User: The target is a transcriptional regulatory protein from Alphaproteobacteria.

Target sequence: MMQGNEGAVDLVALETERGRNLRQLLLAAARHVGRDVVDGLHARGHDALGSTHTTLLSNMDLAGGTITETAERAGITKQAMGRLASDLHAAGYLEISVGEHDARARTLTLTAEGQRLMLDSLEVMNTLERQYTNMIGKERFAALVEALQALVSDLQER

Starting binder: NEELIFEFFFAFDELDDILDRKIKEAKSSEGGDEELIEKLEQLKSEANAAYKELIRVLKEGGEDEGEKIKRLIKKLERLVKEAEKAS

Predicted starting complex, target first:
Amino acid sequence: MMQGNEGAVDLVALETERGRNLRQLLLAAARHVGRDVVDGLHARGHDALGSTHTTLLSNMDLAGGTITETAERAGITKQAMGRLASDLHAAGYLEISVGEHDARARTLTLTAEGQRLMLDSLEVMNTLERQYTNMIGKERFAALVEALQALVSDLQER
Amino acid sequence: NEELIFEFFFAFDELDDILDRKIKEAKSSEGGDEELIEKLEQLKSEANAAYKELIRVLKEGGEDEGEKIKRLIKKLERLVKEAEKAS
């Protein structure tokens, strides 16, 4: 019960319920997984990357897509995505092409080093998933991934 | 001049984000504010003209390329202020 006999709010019980809600769990997991990904990429020689740069990499169209489309998929502004693209370009991972008529048509293309980064990212994720599987068990991890896939799919369709 | 080109795009993207948001808001307001929408679309046209000029400047090159890009950046910064004030 969230309230005592005299109607006072039980702050200890409230704090416990806040720690268990879906939003807080998702944010905490994303922070920890994000740090692990960046650490794994640093260990493979990609020292210029921070956690925000993975937002671009996760949302770019590997066949070549625009900064505008990438920003839309990521849920951030074009200005913010443009900054991430500029950082990755300076680090040698991306080329940014410009069109003659429309700045929204700027496209992102991986360099050879960018392709290596994407492959290393997949290997880092495979390693982390094995580690998380060992931490919570194969059945729990598989169920978690399946449930998240279903939830995200349904939320994106509505 | 690569740094200046990215500064241009930072300003362009800021302006474009503001204009898209305000046009959407103006279209959803009761009755639609056609004069505001026209003003915002004019600013959007001016931003696109600045981009086309950037491309022309880059194709020409020359020793004054950086100064031309800096002038385009200042134009975009002025347009940002106009877009923010439009109501």
């Amino acid at each position: 019960m969230m309230q005592g006999n005299e109607g006072a709010v039980d702050l200890v019980a409230l704090e416990t319920e806040r720690g268990r809600n879906l939003r807080q769990l998702l944010l905490a997991a994303a922070r920890h997984v994000g740090r692990d990904v960046v650490d794994g990429l640093h260990a493979r020689g990609h020292d210029a990357l921070g956690s925000t740069h993975t937002t671009l990499l996760s949302n770019m169209d590997l066949a070549g897509g625009t900064i505008t489309e990438t920003a839309e998929r990521a849920g951030i502004t074009k200005q913010a995505m443009g900054r991430l693209a500029s950082d990755l370009h300076a680090a040698g991972y991306l080329e940014i092409s410009v069109g003659e008529h429309d700045a929204r048509a700027r496209t992102l293309t991986l360099t050879a080093e960018g392709q290596r980064l994407m492959l290393d990212s997949l290997e880092v994720m495979n390693t982390l998933e094995r580690q998380y599987t060992n931490m919570i068990g194969k059945e729990r991890f598989a169920a978690l991934v399946e449930a998240l896939q279903a939830l995200v799919s349904d939320l994106q369709e509505r | 001049n690569e740094e200046l080109i990215f500064e241009f795009f930072f300003a362009f993207d800021e302006l474009d984000d503001i204009l898209d948001r305000k046009i959407k808001e103006a279209k959803s307001s009761e009755g639609g504010d056609e004069e505001l929408i026209e003003k915002l679309e004019q600013l959007k046209s001016e931003a696109n003209a600045a981009y086309k000029e950037l491309i022309r400047v880059l194709k020409e090159g020359g020793e004054d390329e950086g100064e031309k890009i800096k002038r385009l950046i200042k134009k975009l910064e002025r347009l940002v202020k106009e877009a923010e004030k439009a109501s």

Advisor: All structures and outcomes here are computed predictions, untested by experiment.

User: What do F10→W and D20→I do to the binder?

Advisor: In its first helix, F10 touches target Q79, R83 and S86, while D20 forms salt bridges with target K78 and R104. Predicted binding is reduced. The mutant cannot be placed reliably, so its contacts are unknown, but losing an acid beside two basic residues may hurt.

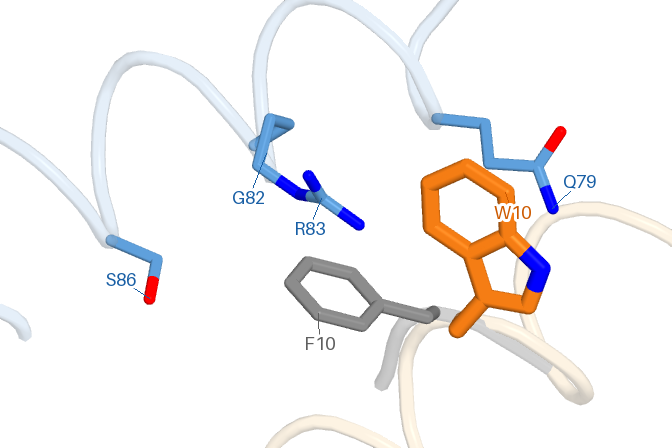
F10→W near target Q79, R83 and S86, with the old side chain gray, the new one orange and target residues blue. Each close-up shows one of several predicted models, with close polar atoms joined by dashes; only those that persist from model to model count as bonds in the text.

User: What about F9→G with Y51→H?

Advisor: F9 rests against target V98, A103 and R106. Y51, in the second helix, hydrogen-bonds to the target's G99 backbone and lies along H101 to A103. Computed binding goes down sharply. No dependable complex emerges, perhaps because both substitutions shrink the surface covering this target loop.

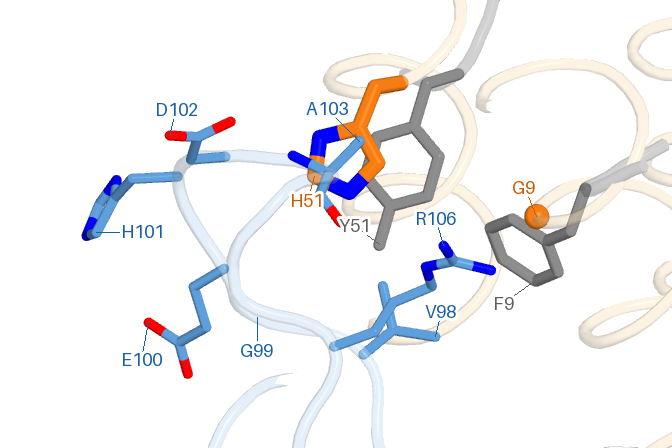
F9→G and Y51→H beside target V98 to A103 and R106.

User: And E2→W with K52→R?

Advisor: E2 hydrogen-bonds to target H89, and K52 only grazes target H101. The calculation strongly disfavors the pair. The binder's position becomes uncertain; losing the H89 bond is one possible cause.

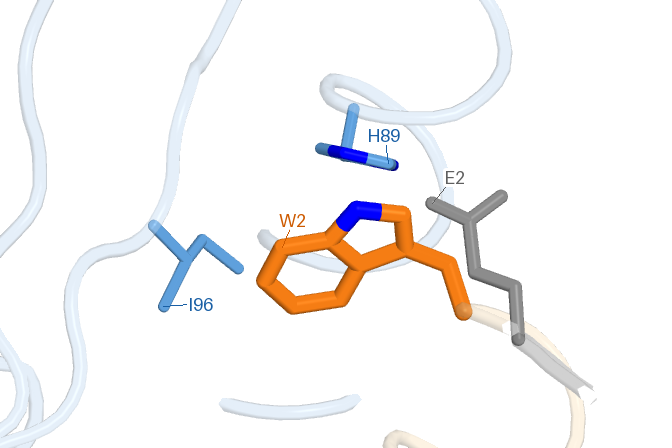
E2→W near target H89 and I96.

User: How do E2→R, F12→M, K44→H and N48→E fare together?

Advisor: E2 bonds to target H89, F12 touches target A103, K44 sits near the like-charged target R104, and N48 has no steady partner. Predicted binding is greatly reduced. With no trustworthy structure, the four effects cannot be separated.

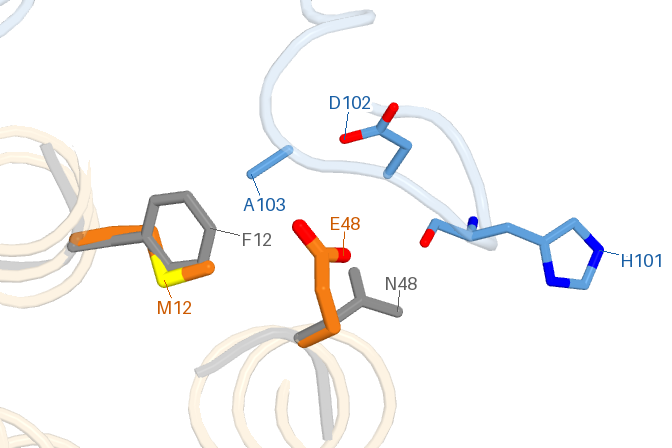
F12→M and N48→E, overlaid on the earlier pose, near target H101, D102 and A103.

User: What happens with D13→Q and D17→T?

Advisor: Both first-helix aspartates form salt bridges, D13 with target R106 and D17 with target K78. D17 also hydrogen-bonds to the target backbone at K78 and Q79. Computed binding falls steeply. New contacts are unresolved, but removing two negative charges probably suits this basic patch poorly.

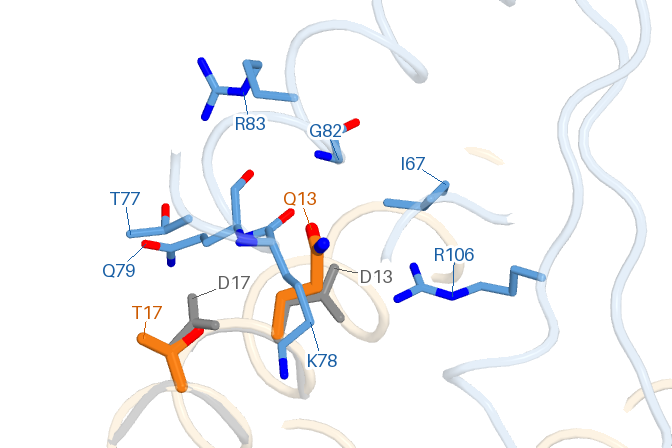
D13→Q and D17→T, overlaid on the earlier pose, near target K78, Q79 and R106.

User: And F10→H with Y51→F?

Advisor: F10 lies against target R83 and S86, and Y51 bonds to target G99. This mutant is disfavored by the calculation, and its placement is unclear. Phenylalanine lacks tyrosine's hydrogen-bonding hydroxyl, which may matter, though F10→H could also contribute.

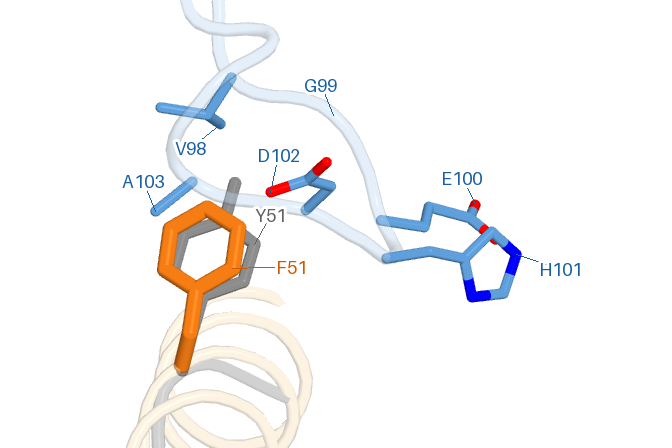
Y51→F, overlaid on the earlier pose, beside target V98 to A103.

User: What comes of F6→W and D17→N?

Advisor: F6, in the first helix, nestles against target S86, H89 and I96, while D17 engages target T77 to Q79. There is a large drop in predicted binding. No reliable arrangement is found; a bulkier ring, the lost charge or both might be responsible.

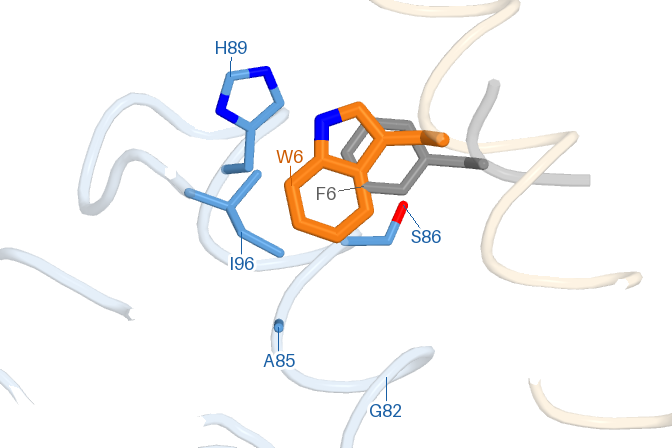
F6→W near target S86, H89 and I96.

User: How about F12→S with D17→E?

Advisor: F12 covers target A103, and D17 holds the target backbone at K78 and Q79. Computed binding goes far down, leaving the contacts unknown. Glutamate keeps the charge but may be too long for those backbone bonds, and serine gives up a large nonpolar surface.

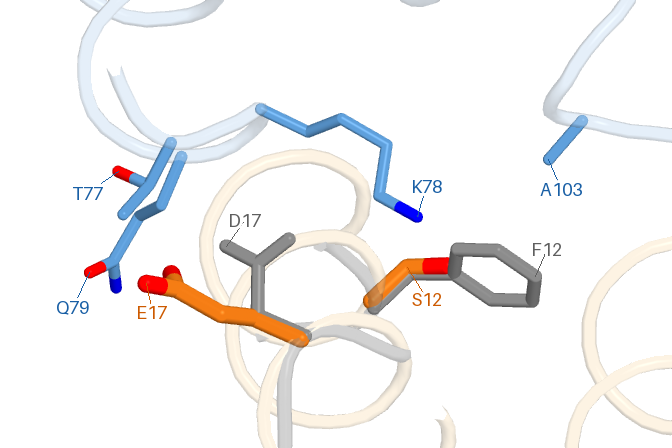
F12→S and D17→E, overlaid on the earlier pose, near target T77 to Q79 and A103.

User: And D16→E with K52→E?

Advisor: D16 pairs with target K78 and R104, while K52 brushes target H101. The pair is heavily disfavored by the calculation. Without a credible complex, the reasons are guesses: position 16 may need a short acid, or E52 may repel the target loop's acidic residues.

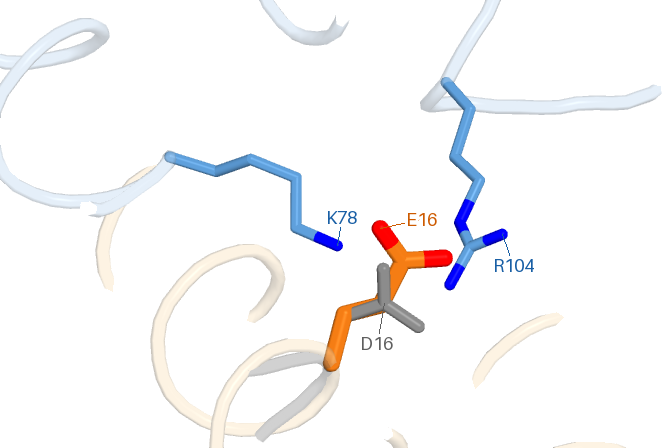
D16→E, overlaid on the earlier pose, near target K78 and R104.

User: What do E2→S, F6→E, E14→D and Y51→S do?

Advisor: E2 and F6 both meet target H89, E14 touches target Q79, and Y51 lines the target loop around G99. Predicted binding is much reduced. The geometry is undetermined, though stripping two aromatic rings from the interface is plausibly costly.

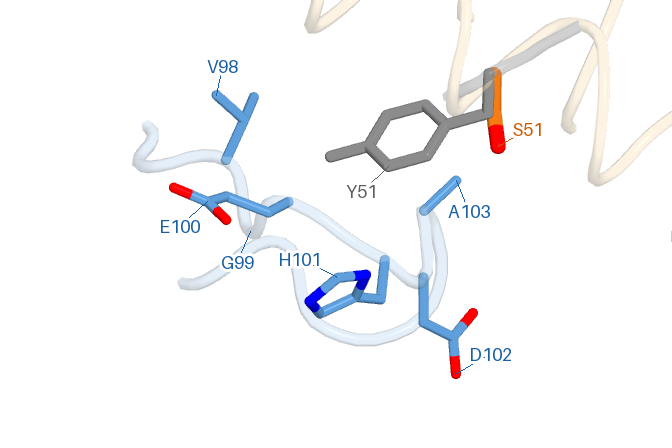
Y51→S, overlaid on the earlier pose, beside target V98 to A103.

User: What about F6→I, F9→G, N48→D and Y51→F?

Advisor: F6 contacts target S86, H89 and I96, F9 and Y51 share target A103, and N48 makes no lasting contact. Computed binding goes down, so the starting binder remains the best design so far. The mutant has no clear placement, and changes to three aromatic residues could mask whatever N48→D does.

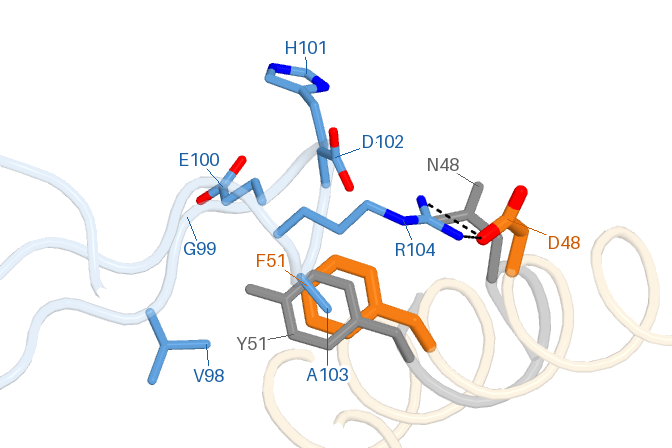
Y51→F and N48→D beside target V98 to R104.

User: And E30→L with N48→D?

Advisor: Neither E30, in a binder loop, nor N48, in the second helix, touches the target consistently. Predicted binding is improved, and both substitutions carry forward in the best design so far. D48 forms a salt bridge with target R104, despite lying near the like-charged target D102. Binder F12 and D16 now also press against R104, while D17 loses its bridge to target K78. L30 makes no steady contact, so D48 is the likelier cause, although it is not tested alone.

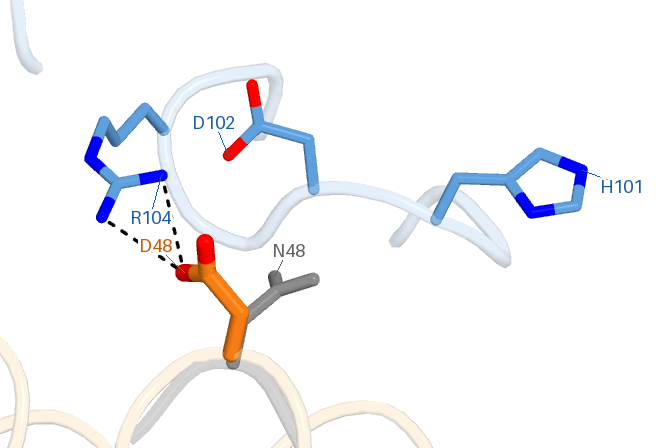
N48→D near target H101, D102 and R104.

User: From that design, what do D13→F and D17→S do?

Advisor: D13 pairs with target R106, and D17 still bonds to the target backbone at K78 and Q79. The calculation disfavors this mutant by a wide margin. Its contacts cannot be assigned, but the result again suggests that this patch prefers the aspartates.

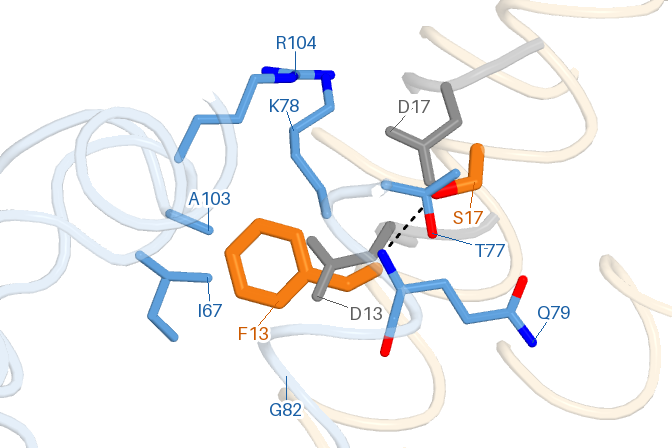
D13→F and D17→S near target T77, K78 and Q79.

User: How do F9→L and F12→I fare?

Advisor: F9 leans on target V98 and R106, and F12 on target A103 and R104. Computed binding drops a long way, with no settled position for the binder. Both replacements are hydrophobic, so ring size or flatness may matter at one or both sites.

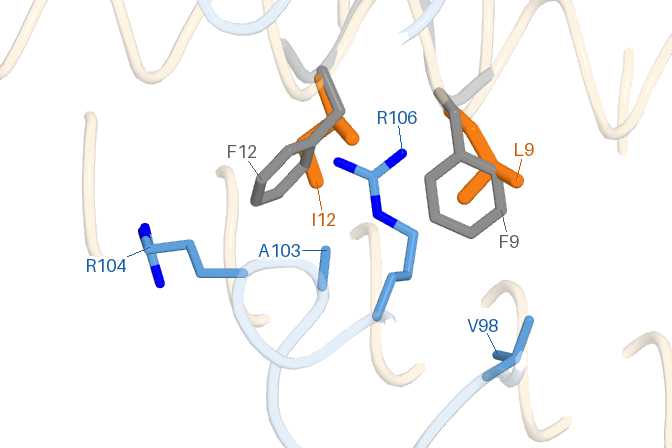
F9→L and F12→I, overlaid on the earlier pose, near target V98, A103, R104 and R106.

User: What about F10→D with K44→D?

Advisor: F10 touches target R83 and S86 and has a backbone hydrogen bond with target Q79. K44, in the second helix, faces the positive target R104. Computed binding goes up, making this the best design so far. D10 keeps the backbone bond, adds another hydrogen bond to Q79 and forms a salt bridge with R83. D44 replaces a likely repulsion with a salt bridge to R104. Better charge matching probably explains the gain, though each substitution's share is unknown.

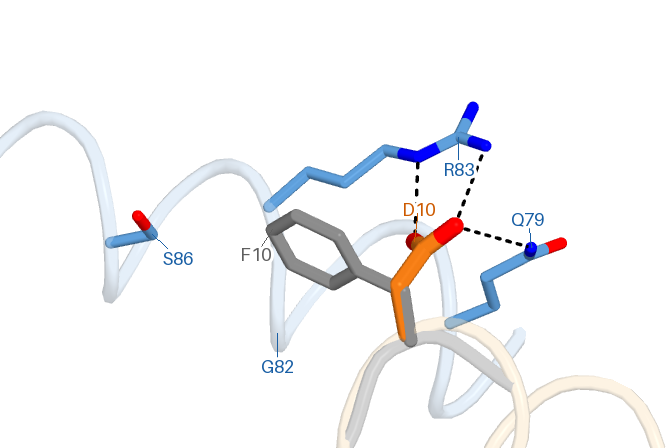
F10→D near target Q79, R83 and S86.

User: And adding F8→Y, R21→E, A50→T and E82→K?

Advisor: These binder residues are spread over all three helices, and none has a steady target partner. The mutant is favored by the calculation and becomes the best design so far. The new residues make no lasting target contacts either, so contacts do not explain the gain.

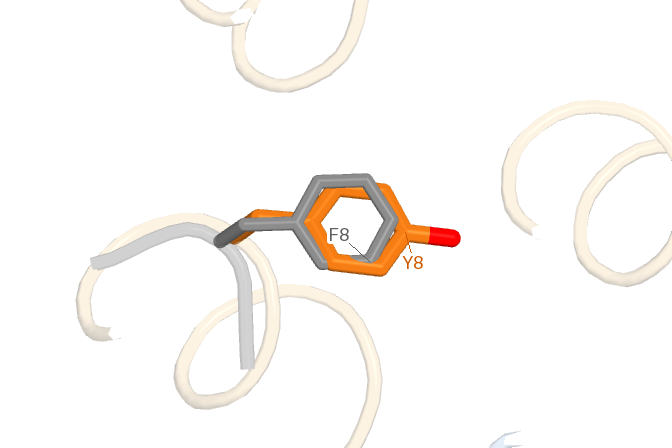
F8→Y, with no target residue close enough to be drawn.

User: Which design is best overall?

Advisor: It combines F8→Y, F10→D, R21→E, E30→L, K44→D, N48→D, A50→T and E82→K. Its predicted binding is greatly improved over the start, and its interface is modelled with confidence.

Final binder: NEELIFEYFDAFDELDDILDEKIKEAKSSLGGDEELIEKLEQLDSEADATYKELIRVLKEGGEDEGEKIKRLIKKLERLVKKAEKAS

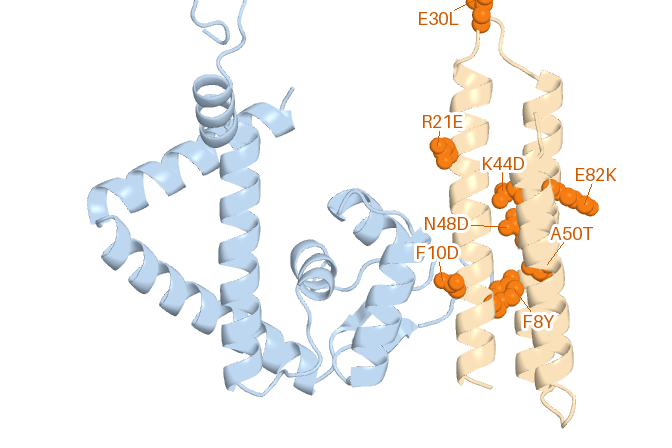
The final complex, with the target pale blue, the binder pale orange and side chains that differ from the start as orange spheres.

User: What does this target want from a binder?

Advisor: The predictions favor short acidic side chains facing its basic residues: binder D10 at target R83, D13 at R106, D16 and D20 at K78, and D16, D44 and D48 around R104. Binder D17 holds the target backbone at K78 and Q79.

They also favor keeping aromatic rings, with binder F6 against the target helix at S86, and F9, F12 and Y51 along the target loop from V98 to R106, where Y51 bonds to G99. At the edges, binder E2 meets target H89, and binder I55 and K59 meet target E100.

Mutants that shrink those rings, neutralize D13, D17 or D20, or lengthen D16 or D17 are disfavored, and a positive charge near target R104 seems best avoided. Because substitutions always come in groups here, each single-position preference remains an inference.